# Fitting a minibinder to a Campylobacter DUF1018 domain protein

This site on a putative DUF1018 domain protein from Campylobacter posed a problem of mixed chemistry. One helix displayed a cluster of arginines around a tyrosine, while the neighboring surface mingled leucines with acidic and polar side chains. Covering nonpolar groups is generally favorable, but charged groups give up their water only at a cost, and here a binder had to approach both at once.

Target sequence: MNQSEYRKRLLTLIHINPLYKQIVENGAWQEWLMLRFGVESSKELSISELNLALDILQERVDDRLGFEPDIKGRRIFKKGAITQKQLKKIEVLIDVLGWDENSARRFYYRQIGALVTNIALLNSSQATKIITGLSAVIKCEKNPKKS

Starting minibinder, 92 residues: GLKKLIKEIDKVNAKVDAISKKSDKLSKDDAKKLLAYRDDLKELRKKVKKIDDEDGDKYSKKEVNDARLDVRFLKASTSLLEFIIKVREAKQ

Co-folded model of the target and the binder:
């Protein structure tokens, strides 16, 4: 399949998606694209961005705003979803820090460059970055009791 | 660079103010988030302005980058609430 044919297939899959149809029916498709990708038409999206748009519509990734292009693998998802151990670890570390949801989401954004509305939808690589960052904050922030 | 970031903060703050006039279209929890975002923007603006005024000499690259990411976070969070309102208005 050449890239032109693949692009047409992605557009077709987007256009038959029930959420897409509801967005279009409400006259909001251009706004949906602008908020997420900064474009007025899906014709302006790259194949990588079309794949991401489809993933969002199919609820395979978190719906977030202001996606940035993947540069040198910063946005490459590693295989595998977040594990139950990783999910539990994040919850424990947040409890230790005593952060509210907004503070936690701000920190996640700093770690992975994405707005995290549901940590259960993270991939394993994203979760590792978040866990490493939370652990470092805990170690660094309140060490003076022993140091 | 940081003058552009201050202008971006002011744009996001204007959007928060505009969305606040339609807070009846949001859940109680989401409307509460708008108040938090407004407070966060005010604090962040002061921080960025201070860094800009002091030429960044006292601030690490990480501190500056975190401030940039915090602005992006607040922009994205505010835009999500704006989208929710627009969807709800379209259903009326």
């Amino acid at each position: 399949m050449n890239q032109s044919e693949y692009r047409k297939r992605l557009l077709t899959l987007i256009h038959i998606n029930p959420l897409y149809k509801q967005i279009v029916e409400n006259g909001a498709w251009q706004e949906w694209l602008m908020l997420r990708f900064g474009v007025e038409s899906s014709k302006e999206l790259s194949i990588s961005e079309l794949n991401l748009a489809l993933d969002i519509l199919q609820e395979r990734v978190d719906d977030r705003l202001g996606f940035e292009p993947d540069i040198k693998g910063r946005r490459i998802f590693k295989k595998g979803a977040i594990t139950q151990k990783q999910l539990k670890k994040i919850e424990v570390l947040i409890d230790v820090l005593g952060w509210d949801e907004n503070s936690a989401r701000r920190f996640y954004y700093r770690q992975i460059g994405a707005l995290v509305t549901n940590i259960a939808l993270l991939n394993s690589s994203q979760a590792t970055k978040i866990i490493t960052g939370l652990s470092a904050v805990i170690k660094c922030e309140k060490n003076p009791k022993k140091s | 660079g940081l003058k552009k970031l201050i202008k971006e903060i002011d744009k996001v703050n204007a959007k928060v103010d505009a969305i606040s006039k339609k807070s009846d279209k949001l859940s109680k929890d989401d409307a509460k988030k708008l108040l938090a975002y407004r407070d966060d923007l005010k604090e962040l603006r002061k921080k960025v302005k201070k860094i800009d005024d002091e030429d960044g000499d006292k601030y690490s690259k990480k501190e500056v980058n975190d401030a940039r990411l915090d602005v992006r976070f607040l922009k994205a969070s505010t835009s999500l609430l704006e989208f929710i309102i627009k969807v709800r208005e379209a259903k009326q």

All structures and effects described here came from computation, and none from experiment. Each mutant was made from the running best and compared with it, and substitutions always refer to the binder.

## Helix 3 and the arginine cluster

The first mutant combined L69F and F73L and was predicted to destabilize the complex severely. Both positions lay on binder helix 3, where L69 had rested against target Y109 and R110, and F73 against target R105, R106, Y109 and L115. With ring and branched chain exchanged, the binder could not be placed reliably. Nonpolar character alone seemed insufficient, although this mutant could not separate the two substitutions.

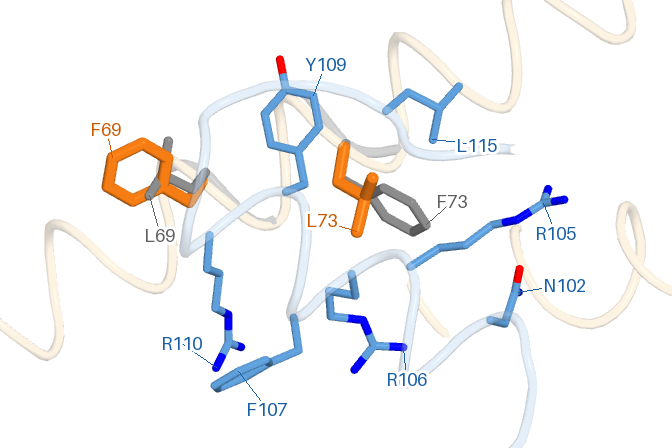
L69F and F73L on the earlier pose, with old side chains gray, new ones orange and target residues, including R105, R106, Y109 and R110, blue. The close-ups each come from a single predicted structure, whose polar contacts are dashed; a bond that most other predictions lack is treated as absent in the text.

F73E was predicted to destabilize the complex. A glutamate might seem a natural partner for target R105 and R106, but the mutant had no dependable binding geometry. The phenylalanine had also touched target Y109 and L115, and a complementary charge probably could not replace that broad packing surface.

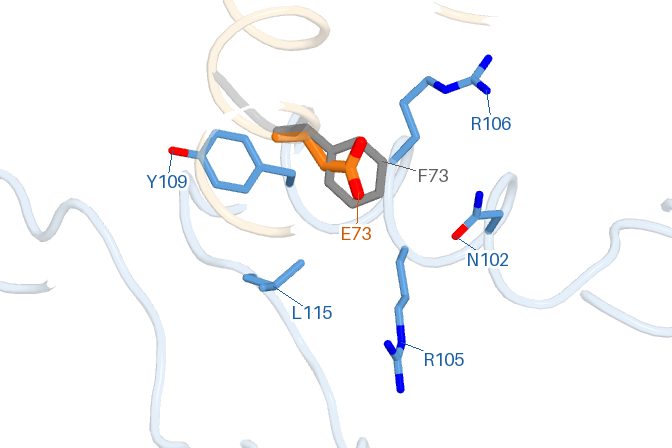
F73E on the earlier pose, among target N102, R105, R106, Y109 and L115.

For F73L alone, the prediction was a large destabilization. The ring's contacts with the target arginines, Y109 and L115 again gave way to an uncertain placement, so this substitution could have sufficed to explain the first mutant. A flat aromatic face may suit these neighbors better than a branched aliphatic chain. The starting design remained the running best.

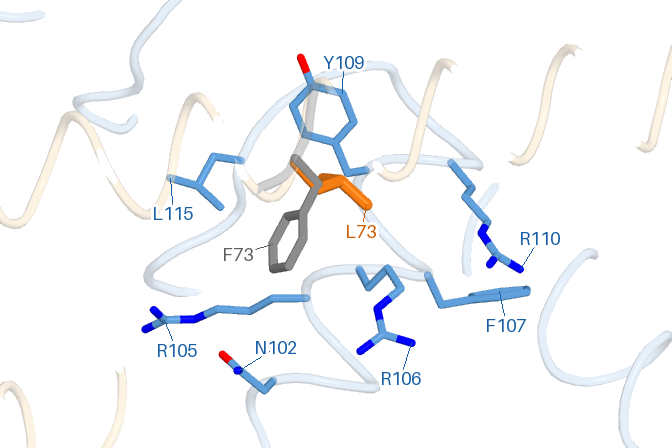
F73L on the earlier pose, with target residues including R105, R106, Y109 and L115.

## The length of helix 3 and its surroundings

Together, R72E and F83K were predicted to stabilize the complex. Binder position 72 lay against target Y109 as either arginine or glutamate, while farther along helix 3, K83 gave up the phenylalanine's contact with target L35 and found no consistent partner. Reversing a positive charge near the arginine cluster may have eased repulsion, but neither substitution was tested alone. Both were carried forward.

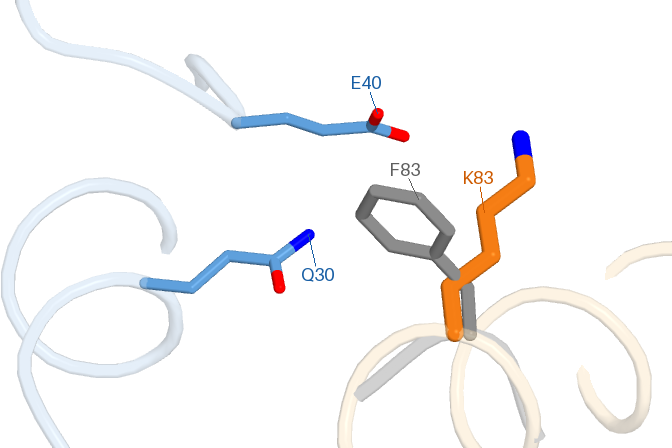
F83K, with the old binder laid onto the new pose and target Q30 and E40 drawn.

S77K was predicted to be strongly destabilizing. Binder S77, a helical turn from F73, had only grazed target L115, and the lysine mutant had no trustworthy pose. A long cationic chain may have been too bulky for this spot or too near the target's arginines.

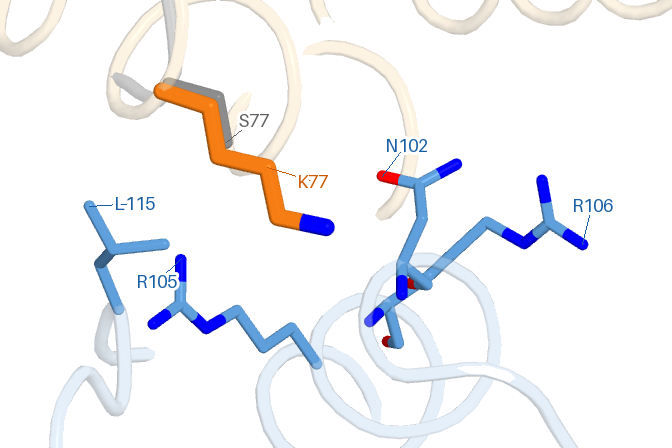
S77K on the earlier pose, near target N102, R105, R106 and L115.

V16L left the predicted stability of the complex essentially unchanged. Neither valine nor leucine at this position on binder helix 1 made a lasting contact with the target, so the extra carbon had no obvious way to help. It was not kept.

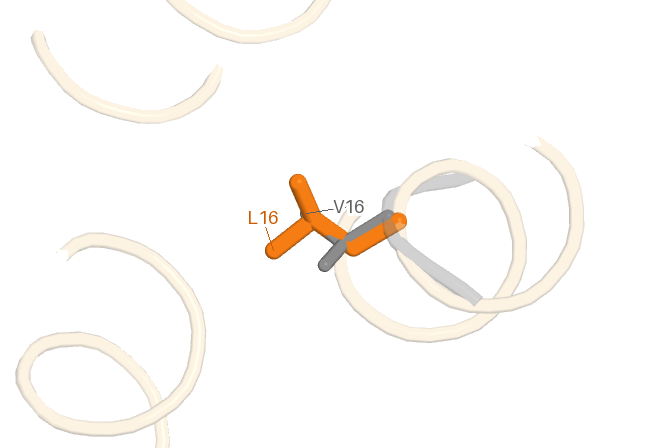
V16L, with the old binder laid onto the new pose and no target residue close enough to draw.

With F73Y, the complex was predicted to become more stable. The tyrosine preserved the ring's packing against target R105, R106, Y109 and L115 and added a hydrogen bond to target N102. Its hydroxyl apparently reached a polar partner without disturbing the aromatic fit. Y73 joined E72 and K83 in the running best.

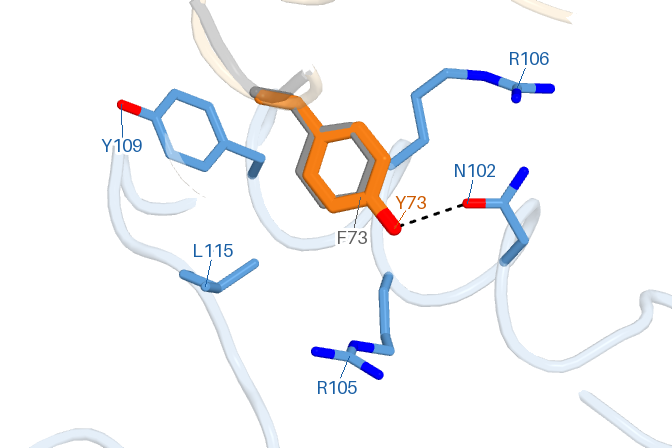
F73Y, with the old binder laid onto the new pose, among target N102, R105, R106, Y109 and L115.

The pairing of Y37L with D70A was predicted to destabilize the complex greatly. Y37, on binder helix 2, had leaned on target N102, while D70, on helix 3, had contacted target R106 and formed a salt bridge with target R110. No reliable arrangement emerged for the mutant. Removing a carboxylate from the arginine cluster was a plausible cause, though losing the ring could also have mattered.

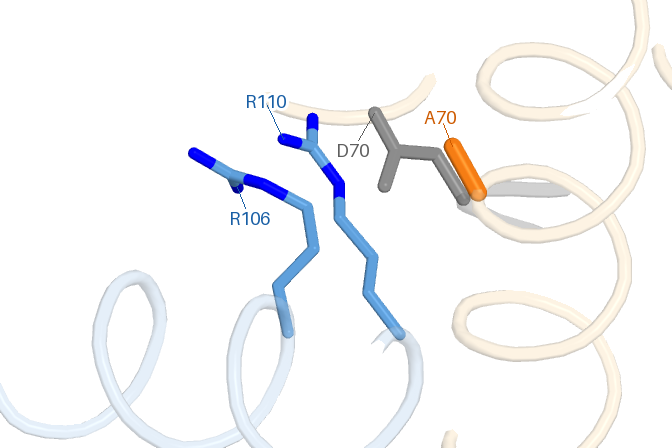
D70A on the earlier pose, beside target R106 and R110.

Y73W was predicted to destabilize the complex. Tryptophan still packed against target R105, R106 and Y109, but it touched target N102 without the tyrosine's hydrogen bond and lost target L115. The binder also shifted, suggesting that the larger ring system did not fit the space that had accommodated phenylalanine and tyrosine.

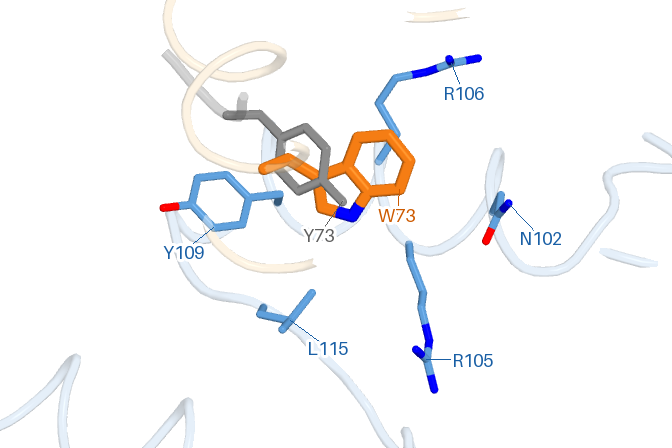
Y73W among target N102, R105, R106, Y109 and L115.

For K83V, the predicted effect was destabilizing. Although binder K83 had lacked a partner when introduced, in the current running best it lay against target E31 and formed a salt bridge with it. Valine touched target A28 instead, a small nonpolar contact that probably did not repay the lost charge pair.

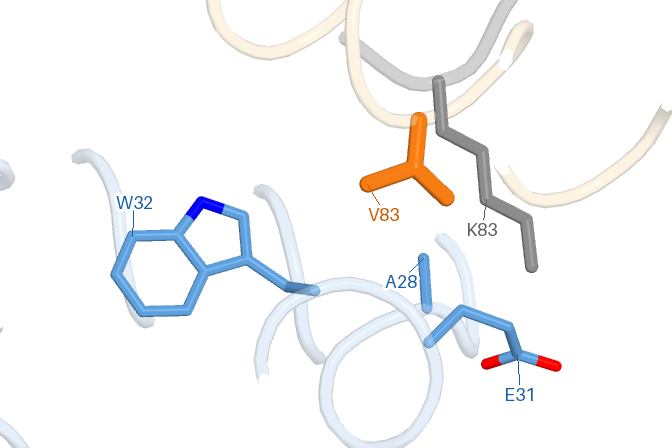
K83V near target A28, E31 and W32.

L69M was predicted neither to stabilize nor to destabilize the complex appreciably. In the running best, binder L69 rested on target R110, and the more flexible methionine reached target Y109 as well. The wider contact brought no evident benefit, and leucine was retained.

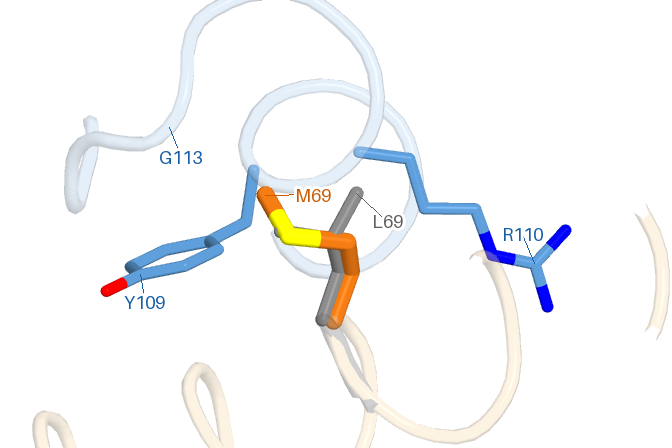
L69M beside target Y109, R110 and G113.

A mutant carrying Y37F and D70F was predicted to destabilize the complex sharply. It could not be positioned with confidence, leaving no clear replacement for the contact of binder Y37 with target N102 or those of binder D70 with target R106 and R110. Keeping a ring at position 37 did not avert the loss, which cast suspicion on removal of the aspartate without isolating it.

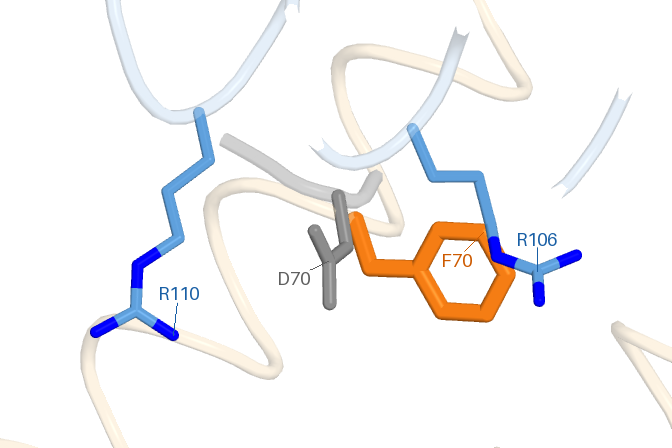
D70F beside target R106 and R110.

Y73F with I84K was predicted to make the complex less stable. Phenylalanine kept the ring's packing but could not hydrogen bond to target N102. Binder I84 had brushed target R36 and L65, whereas lysine made no persistent contact, and elsewhere the salt bridge from binder D66 to target R110 disappeared. The result agreed with the earlier preference for tyrosine, but the share due to I84K remained unknown.

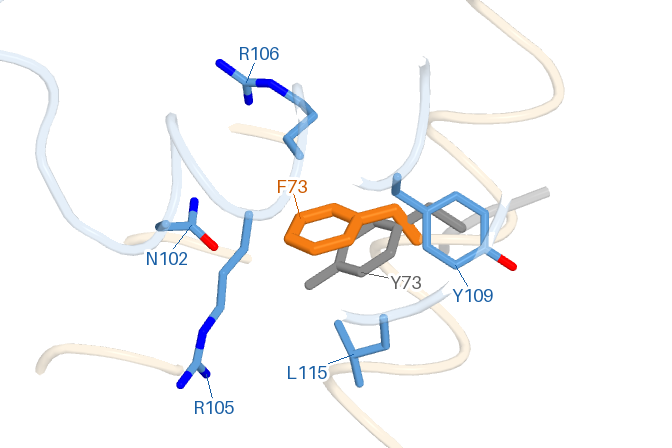
Y73F among target N102, R105, R106, Y109 and L115.

K86H had little predicted effect on stability. Near the end of binder helix 3, lysine had made only glancing contact with target N26, and histidine had no regular partner. In this pose there seemed to be little to lose, and K86 stayed.

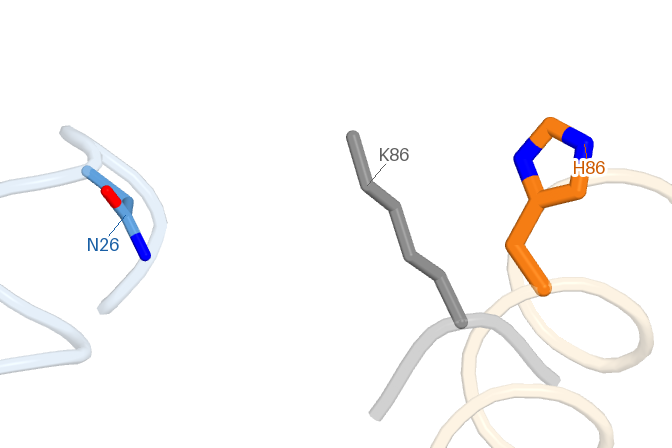
K86H near target N26.

L80T was predicted to destabilize the complex. On binder helix 3, L80 had spanned target L35 and L65, while threonine reached only L35. The binder shifted, bringing its A36 against target N102. A shorter, more polar side chain probably covered the target's leucines less well, and the new contact did not appear to compensate.

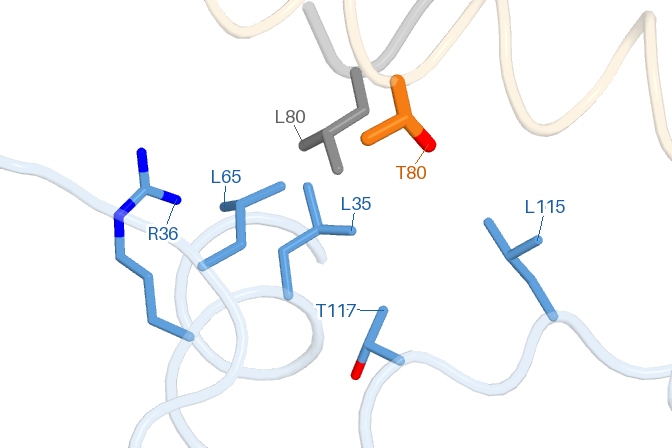
L80T with target L35, R36, L65, L115 and T117.

## The aspartates facing target R106 and R110

D70Y was predicted to cause a large destabilization. Where aspartate had packed against target R106 and paired with target R110, the tyrosine mutant yielded no credible pose. This substitution isolated binder position 70. Together with the alanine and phenylalanine double mutants, it suggested a need for a compact, negatively charged side chain.

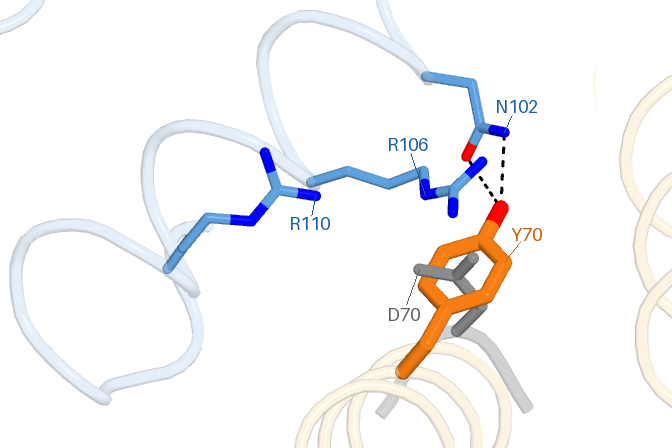
D70Y with target N102, R106 and R110.

With D40Q, the predicted complex was less stable. On binder helix 2, D40 had made a hydrogen bond to target N102 and a salt bridge with target R106. Glutamine offered just a hydrogen bond to R106, and binder Y37 also lost its contact with N102. A neutral amide was apparently a poorer partner for this arginine than a carboxylate.

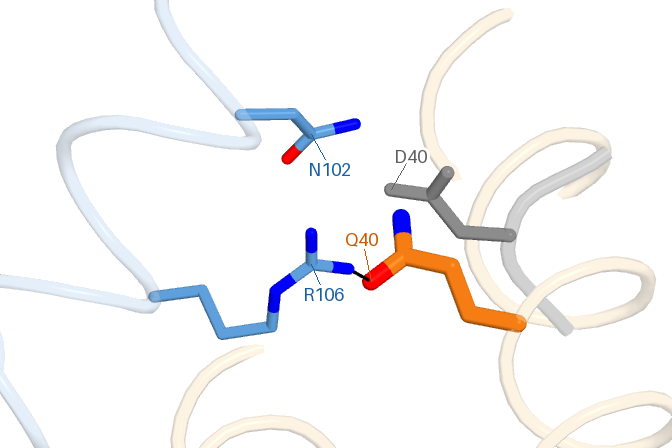
D40Q beside target N102 and R106.

Combining D40Q with A90Q was predicted to destabilize the complex severely. Binder Q40 again hydrogen bonded to target R106, and binder Y37 again parted from target N102. At the end of helix 3, Q90 packed against target Q22, which alanine had scarcely reached. Comparison with D40Q alone implied that A90Q added to the penalty, although the contacts did not explain why.

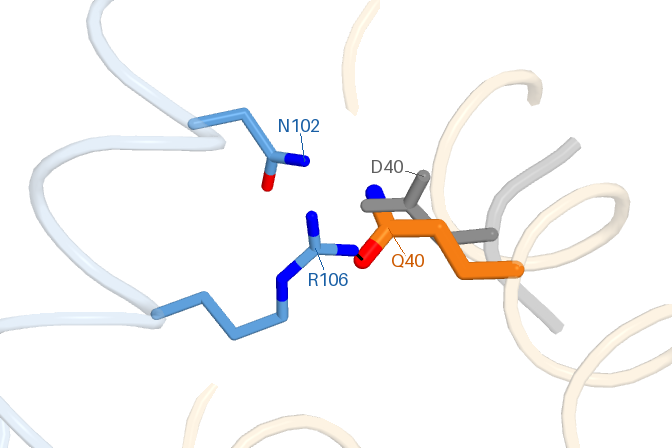
D40Q in the double mutant, beside target N102 and R106.

## The leucine patch

L80Y was predicted to stabilize the complex greatly. Leucine had contacted target L35 and L65, whereas tyrosine kept L35 and exchanged L65 for target L115 and T117. Elsewhere, binder K33 gained a salt bridge with target E101, binder Y73 a hydrogen bond to the backbone of target N102, and binder A76 a contact with target L115. Binder K83 lost its salt bridge with target E31. The larger ring may have filled the patch more completely and helped seat the rest of the interface, consistent with threonine having fared worse than leucine. The substitution was kept.

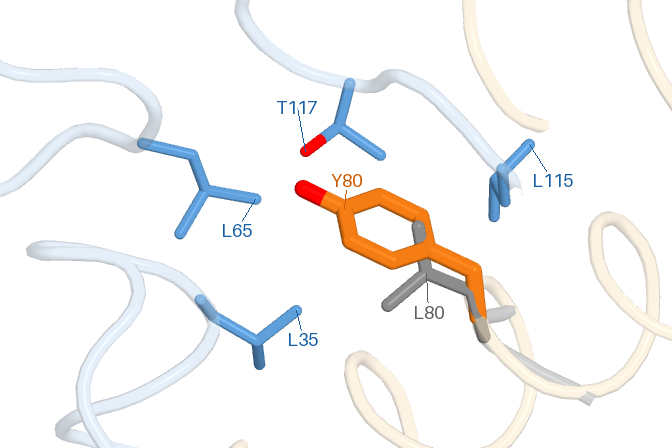
L80Y, with the old binder laid onto the new pose, among target L35, L65, L115 and T117.

## The whole interface

The best design overall carried R72E, F73Y, L80Y and F83K. Its interface was modelled with confidence, and its complex was predicted to be far more stable than the starting one.

Final sequence: GLKKLIKEIDKVNAKVDAISKKSDKLSKDDAKKLLAYRDDLKELRKKVKKIDDEDGDKYSKKEVNDARLDVEYLKASTSYLEKIIKVREAKQ

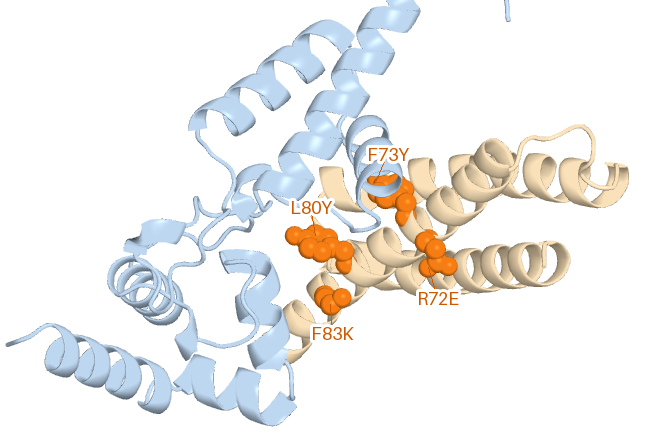
The final complex, with the target pale blue, the binder pale orange and side chains that differ from the start as orange spheres.

In this model the end of the binder was also engaged. Binder I84 and V87 packed around target L35, binder K86 and K91 formed salt bridges with target E31 and D63 respectively, and binder residues 90 to 92 made backbone hydrogen bonds with target Q22.

Overall, the predictions favored aromatic anchors on helix 3, supported by acidic side chains facing the target's arginines. Binder position 73 did best with tyrosine, which combined ring packing with hydrogen bonding to target N102, and position 80 with a tyrosine covering target L35, L115 and T117. Aspartates were favored at binder positions 40 and 70, opposite target R106 and R110. Binder E72 and K83 were favored as a pair, with lysine preferred to valine at 83, while position 69 accepted leucine or methionine. The predictions argued against replacing either aspartate with a neutral residue, putting lysine at 77, shrinking 80 to threonine, or giving 73 an aliphatic, acidic or oversized side chain.